Q: The target is [ribosomal protein bS18]-alanine N-acetyltransferase from a Mollicutes bacterium: MIREVNSDDIIAIQELIKELDSNVQIDINNDPFTHYYLFYEDSEIKGFISYAIIYERCELNYILVKSKYRHQGIASKLIEHMIKYCYNSNCVNITLEVNENNNRAITLYRKYGFKEIAIRKNYYGTEHGILMERVLNRE

The starting design is a 64-residue minibinder: MVYPLTKKEFEKLMDYIEEYKEKGLIEKAEIKEDDQGLEYIEIKKKNGKKITINIGNPDKIEEE

The two are predicted to dock like this:
Amino acid sequence: MIREVNSDDIIAIQELIKELDSNVQIDINNDPFTHYYLFYEDSEIKGFISYAIIYERCELNYILVKSKYRHQGIASKLIEHMIKYCYNSNCVNITLEVNENNNRAITLYRKYGFKEIAIRKNYYGTEHGILMERVLNRE
Amino acid sequence: MVYPLTKKEFEKLMDYIEEYKEKGLIEKAEIKEDDQGLEYIEIKKKNGKKITINIGNPDKIEEE
Repeated sequence: MIREVNSDDIIAIQELIKELDSNVQIDINNDPFTHYYLFYEDSEIKGFISYAIIYERCELNYILVKSKYRHQGIASKLIEHMIKYCYNSNCVNITLEVNENNNRAITLYRKYGFKEIAIRKNYYGTEHGILMERVLNRE
Repeated sequence: MVYPLTKKEFEKLMDYIEEYKEKGLIEKAEIKEDDQGLEYIEIKKKNGKKITINIGNPDKIEEE
């Protein structure tokens, strides 16, 4: 089940972030631009997604999935939910940066229509960032 | 591809940003350029956190 993050979820999400040794920070107060959705199953938050919408443009911030729940389609479901949300919000695109060596993530994004449009040299220290874009068709 | 933005799209984006600055939800916004010449807008929200919006070709942005 995918649902929006609320204040009661913050402690559990912070524990997920710590478990993944991530420095991601989450703050839902006074922020109409950033959207947080979580994947909940078996009384457990197994992953979450964060993205920002400014006017008609979306930037994907993070997708985090607990290591033991990888390869179960959780990231795919979170991406599908984001794409639907962005369509309903009249977004023209979604962009993201991904490490050039993260082939699993790149493959996943290509499956959902993201295309590589630029390279940001040394975006991840000595490794390059790939800027990817999914165009959203509007009626 | 809708990246990079056209001049008209950039103007609408800046109008939106200005509206939310007047509402007190955006503290400031700056056009920045990475080492590759790719422009983005860095938006500082009221809560102190930042959003980055990729806007693309710097030459198109400077023409407005």

Where does it sit on the target?

A: Its helix and strands cover the target's nonpolar Phe33, Ala52, Ile54 and Tyr55, and reach a charged area around Glu59, Glu97 and Arg120. Its N-terminal loop runs past target Arg57 and Glu133. All structures and binding effects here are computed predictions, not experimental findings.

Q: Is the binder's Tyr20Asn variant predicted to bind better?

A: Yes, it is predicted better and becomes the baseline. This helix position touches target Phe33 with either side chain, so the aromatic ring appears dispensable. Elsewhere, binder Tyr3 takes over from Val2 in making a backbone hydrogen bond to target Arg57 and resting against Val92 and Asn93. The local contacts alone don't explain the gain.

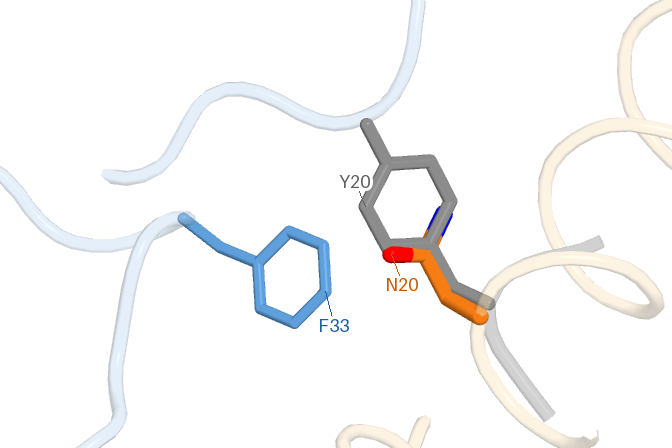
Tyr20Asn beside target Phe33, with the old side chain gray, the new one orange and the target's residues blue. In every panel, a dashed line is a polar contact in that particular model; the text goes by what most predictions agree on, which may be fewer bonds.

Q: If Leu13Phe goes into the binder, is the complex more or less stable?

A: About equally stable in the prediction, so the baseline keeps Leu13. From the helix, leucine touches target Tyr55, while phenylalanine also reaches Ile54. Binder Val2 gains contacts as Tyr3 loses some, and the larger side chain brings no clear net benefit.

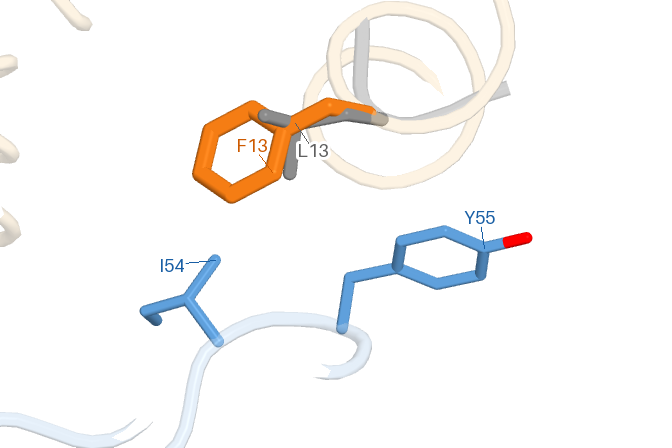
Leu13Phe with target Ile54 and Tyr55.

Q: True or false: Ile53Pro strengthens binding to the target.

A: False; predicted binding gets far weaker. Ile53, in the binder's third strand, lies against target Ile54 and Arg57, whereas proline only grazes Glu59. The backbone hydrogen bond between binder Pro4 and target Arg57 also goes. Proline lacks a backbone NH and fits strands poorly, so it may disturb the strand as well as the packing.

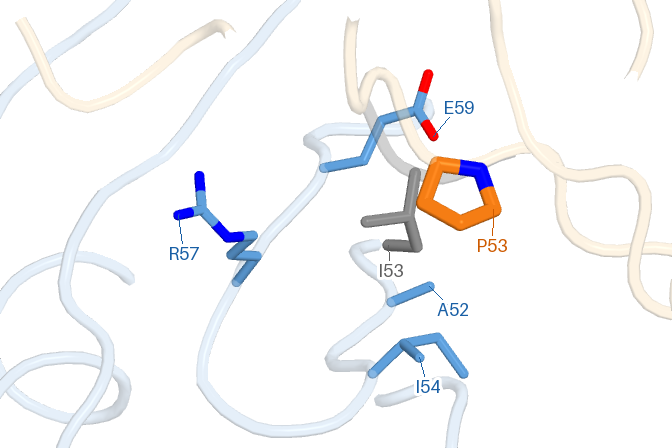
Ile53Pro with target Ala52, Ile54, Arg57 and Glu59.

Q: Is the Gln36Asn candidate predicted to be the better binder?

A: Yes, predicted better, and the mutation joins Tyr20Asn in the baseline. Glutamine in this binder loop hardly meets target Ile119, but asparagine hydrogen-bonds to that residue's backbone. Being one carbon shorter probably places the amide at a more suitable distance.

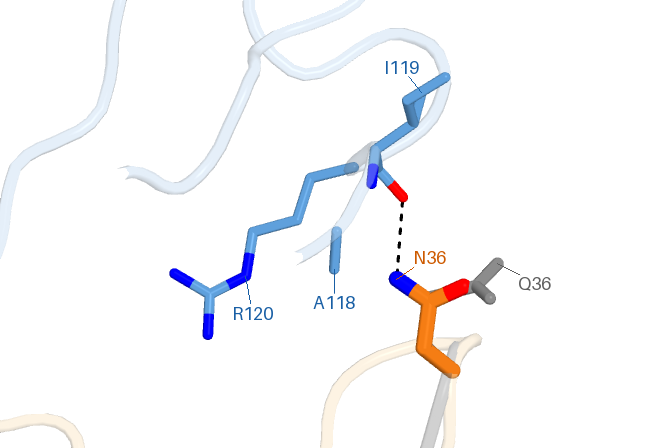
Gln36Asn with target Ala118, Ile119 and Arg120.

Q: Would Lys45Leu make the complex more or less stable?

A: More stable, as modelled, so it is carried forward too. Lys45, in the binder's second strand, forms a salt bridge with target Asp31. Leucine gives that up but still touches Asp31 and adds Phe33. Binder Lys49 now pairs with Asp31 and hydrogen-bonds to target Tyr36, while binder Asn47 moves its hydrogen bond from target Asp27 to the backbone of Asn29. The likely benefit is extra nonpolar cover for Phe33 while another lysine supplies the charge.

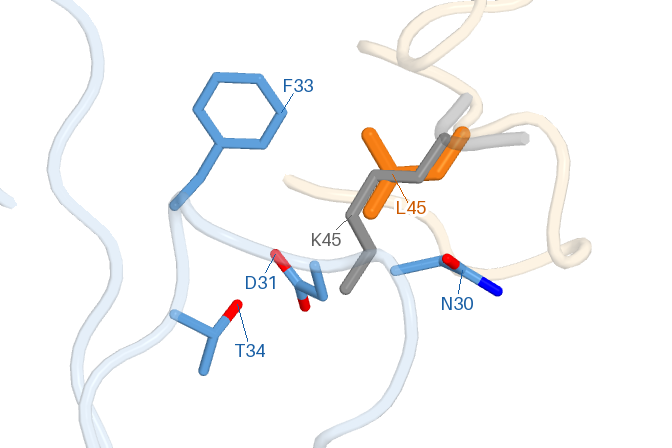
Lys45Leu with target Asn30, Asp31, Phe33 and Thr34.

Q: True or false: Val2Leu strengthens binding.

A: False; predicted binding is essentially unchanged, and Val2 stays. Valine in the binder's N-terminal loop only skims the target, while leucine settles against target Ile117 and Glu133. Packing so near a chain end may be too loose to add much.

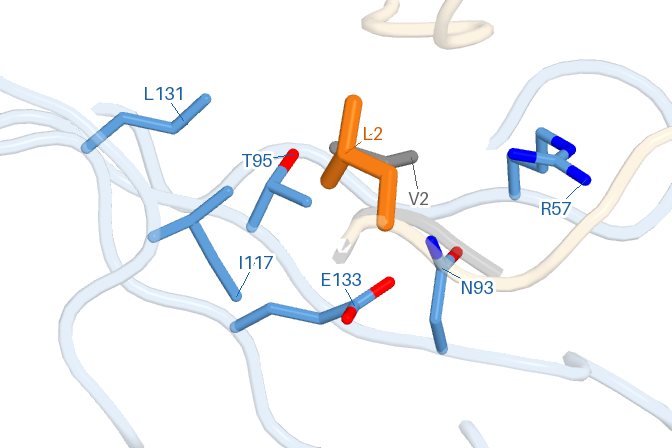
Val2Leu with target Arg57, Asn93, Thr95, Ile117, Leu131 and Glu133.

Q: On the present baseline, is Leu13Phe predicted to be the better binder?

A: No, this time it is predicted worse. The ring again adds target Ile54 to the Tyr55 contact, and binder Tyr3 again leaves target Val92, Asn93 and Val135. These similar changes don't explain the different result. The baseline has since acquired Gln36Asn + Lys45Leu, so the effect may depend on that background.

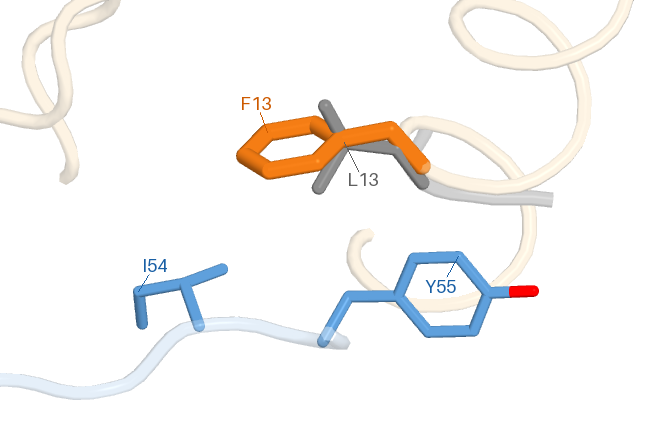
Leu13Phe beside target Ile54 and Tyr55.

Q: With Ile55Glu, is the complex more or less stable?

A: Far less stable, by prediction. Ile55, in the binder's third strand, only brushes target Arg57, and glutamate only brushes Leu131. Yet the whole binder shifts: its Tyr3 loses target Arg57, Val92 and Asn93, although its Glu9 gains a salt bridge to Arg57. The isoleucine may support the binder's own structure and so position other residues.

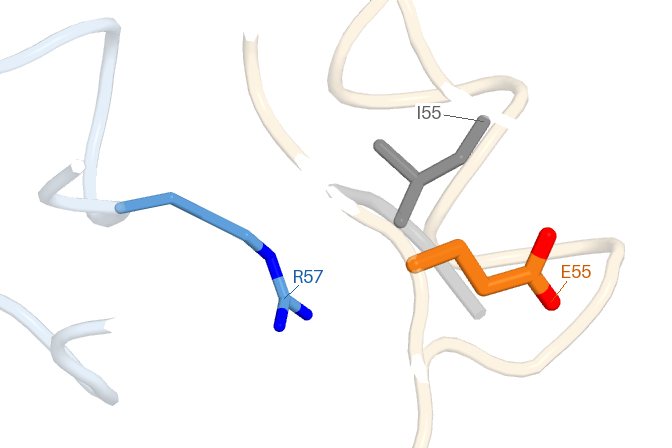
Ile55Glu with target Arg57.

Q: True or false: Tyr40Glu improves binding.

A: False; computed binding gets weaker. Tyr40, in the binder's second strand, has marginal contact with target Arg120. Glutamate forms a salt bridge to that arginine but also comes close to target Glu97. Repulsion between the acids plausibly outweighs the new pairing.

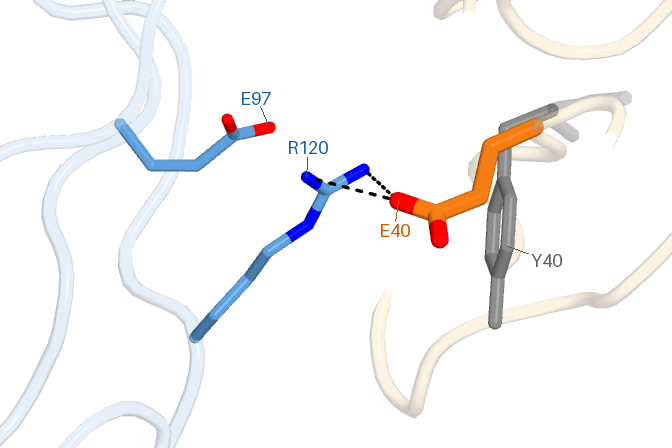
Tyr40Glu with target Glu97 and Arg120.

Q: Is the Ile26Glu candidate expected to bind better?

A: No, it is predicted far worse. Ile26 sits in a binder loop against target Phe33, whereas glutamate finds no lasting partner. Binder Ile51 also loses target Ala52. A charged side chain seems a poor replacement for a hydrocarbon beside this aromatic ring.

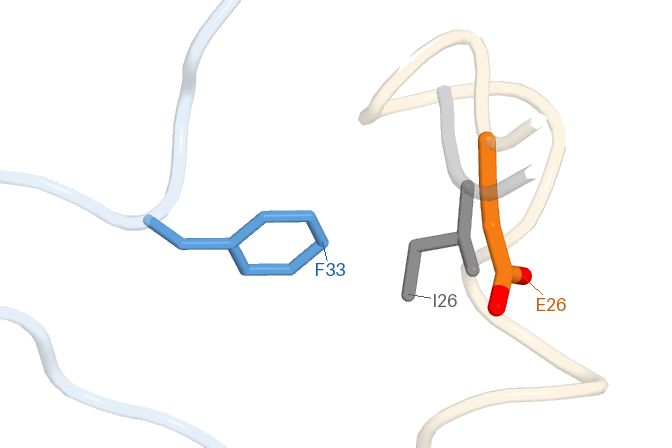
Ile26Glu with target Phe33.

Q: If Asn54Leu goes in, does the complex become more or less stable?

A: Less stable in the model. From the binder's third strand, Asn54 hydrogen-bonds to target Glu59, Thr95, Glu97 and Arg120. Leucine touches target Thr95 and Leu131 and makes a backbone hydrogen bond to Arg57, but its side chain cannot donate or accept such bonds. Losing the polar network probably accounts for the cost.

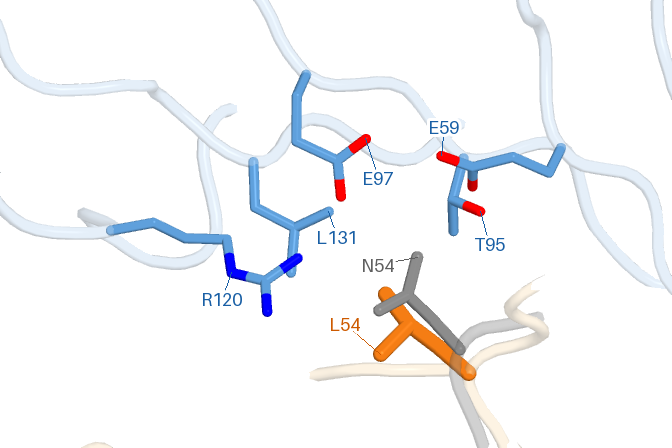
Asn54Leu with target Glu59, Thr95, Glu97, Arg120 and Leu131.

Q: True or false: Ile53Glu strengthens binding.

A: False; binding is predicted to weaken. Glutamate keeps the contact with target Ile54 but loses the one with Arg57, forming no salt bridge despite the opposite charge. New contacts from binder Val2 and Leu38 don't make up the difference. Together with the proline result, this suggests that the position needs nonpolar bulk suited to a strand.

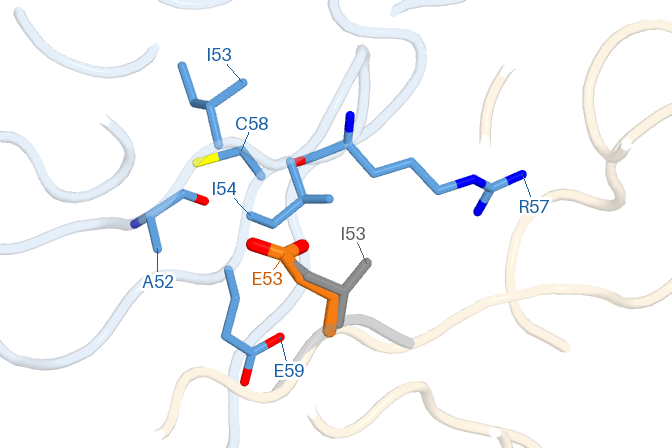
Binder Ile53Glu with the target's Ala52, Ile53, Ile54, Arg57, Cys58 and Glu59.

Q: Is Ile51Ala predicted to give a better binder?

A: No, a far worse one is predicted. Ile51, in the binder's third strand, spans target Phe33, Ala52 and Ile54. Alanine scarcely reaches Ala52, and binder Leu45 loses target Asp31. Trimming the side chain to a methyl group likely leaves a gap in the middle of the nonpolar patch.

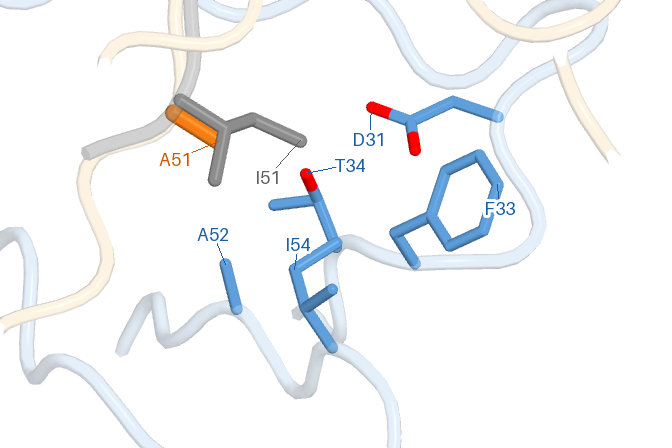
Ile51Ala with target Asp31, Phe33, Thr34, Ala52 and Ile54.

Q: Would the complex be more or less stable with Ile55Asn?

A: Far less stable, according to the prediction. Isoleucine's faint contact with target Arg57 disappears. Binder Tyr3 loses target Val92 and Asn93, and binder Pro4 loses its backbone hydrogen bond to Arg57. Since neutral asparagine and charged glutamate both fare badly, the common cause is probably the missing hydrophobic side chain, which may help hold the N-terminal loop in place.

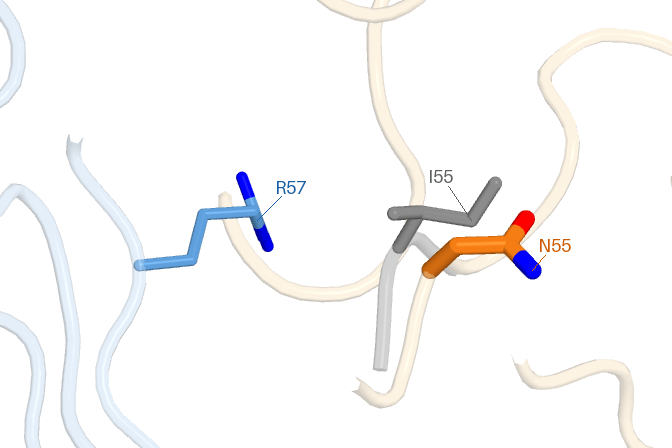
Ile55Asn with target Arg57.

Q: True or false: Leu38Phe tightens binding.

A: False; modelled binding gets weaker. Leu38, in the binder's second strand, lightly touches target Ile117, Ala118 and Leu131. Phenylalanine sits more firmly on Leu131, but the backbone hydrogen bond from binder Pro4 to target Arg57 is lost. Accommodating the ring may cost more elsewhere than it earns locally.

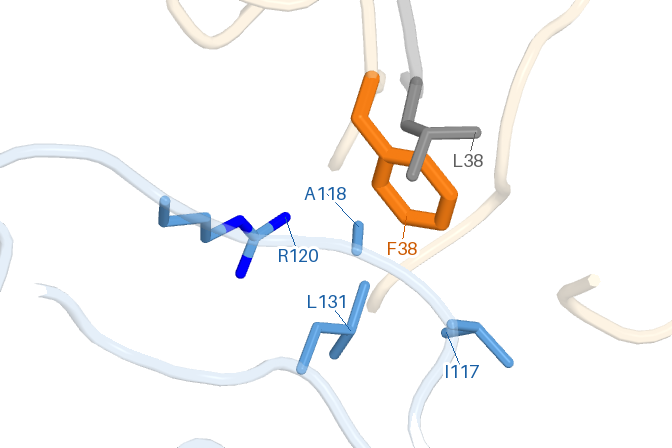
Leu38Phe with target Ile117, Ala118, Arg120 and Leu131.

Q: Is the Asn20Leu candidate predicted to be the better binder?

A: No, predicted far worse. Leucine touches target Phe33 just as asparagine does, but the binder shifts on the target. Its Tyr3 leaves target Val92, Asn93 and Val135, while its Met1 and Val2 pick up contacts. Asparagine outperforms both tyrosine and leucine, which suggests that a small polar residue suits this position, though the shared Phe33 contact doesn't reveal why.

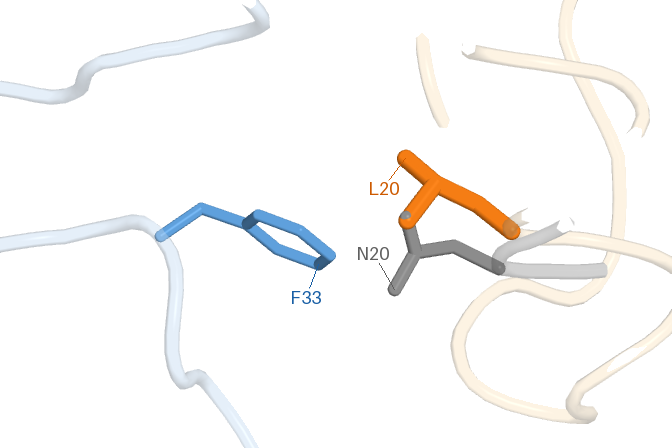
Asn20Leu with target Phe33.

Q: If Asp34Phe goes into the binder, is the complex more or less stable?

A: Less stable, as computed. Asp34, in the binder's first strand, forms a salt bridge with target Arg120. Phenylalanine lies against the same arginine, and binder Val2 gains target Ile117, but this packing apparently cannot replace the charge pair.

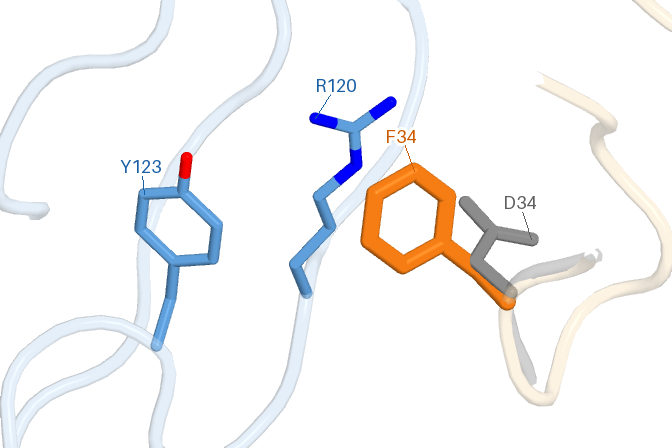
Asp34Phe with target Arg120 and Tyr123.

Q: Which design comes out best overall?

A: The one carrying Tyr20Asn + Gln36Asn + Lys45Leu. It is predicted to bind far better than the starting design, and its interface is modelled with confidence. Its sequence is: MVYPLTKKEFEKLMDYIEENKEKGLIEKAEIKEDDNGLEYIEIKLKNGKKITINIGNPDKIEEE

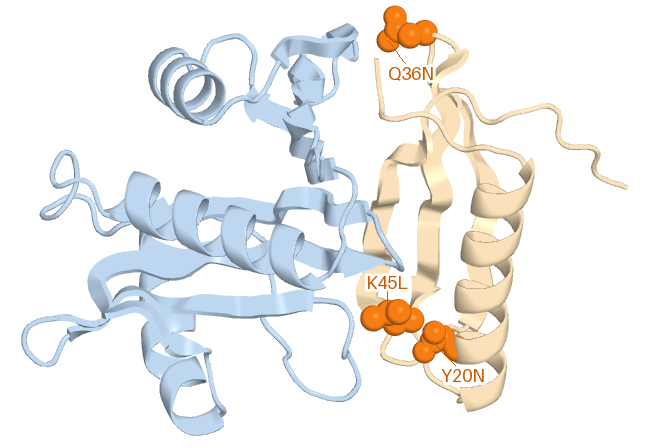
The whole final complex, with the target pale blue, the binder pale orange and the side chains of Tyr20Asn + Gln36Asn + Lys45Leu as orange spheres.

Q: What does this target want from a binder?

A: The predictions favor nonpolar cover over target Phe33, Ala52 and Ile54, supplied by binder Ile26, Leu45, Ile51 and Ile53. Binder Tyr16, Leu25 and Ile43 share that patch, though no candidate tests them. Binder Ile55 is also favored despite its slight contact, possibly because it helps keep Tyr3 and Pro4 against target Arg57.

Around the patch, the predictions favor well-placed polar groups: binder Asn54 among target Glu59, Thr95, Glu97 and Arg120, binder Asp34 opposite Arg120, and binder Asn36 at the backbone of target Ile119. Binder Lys49 pairs with target Asp31, and asparagine is the preferred residue of those tried at binder position 20.

They disfavor shrinking binder Ile51, putting proline at 53, introducing an acid at 26, 40 or 53, making 55 polar, and trading the polar residues at 20, 34 or 54 for hydrophobic ones. Larger side chains at 2, 13 and 38 add local packing without improving predicted binding, so a new contact has to be weighed against what changes across the rest of the interface.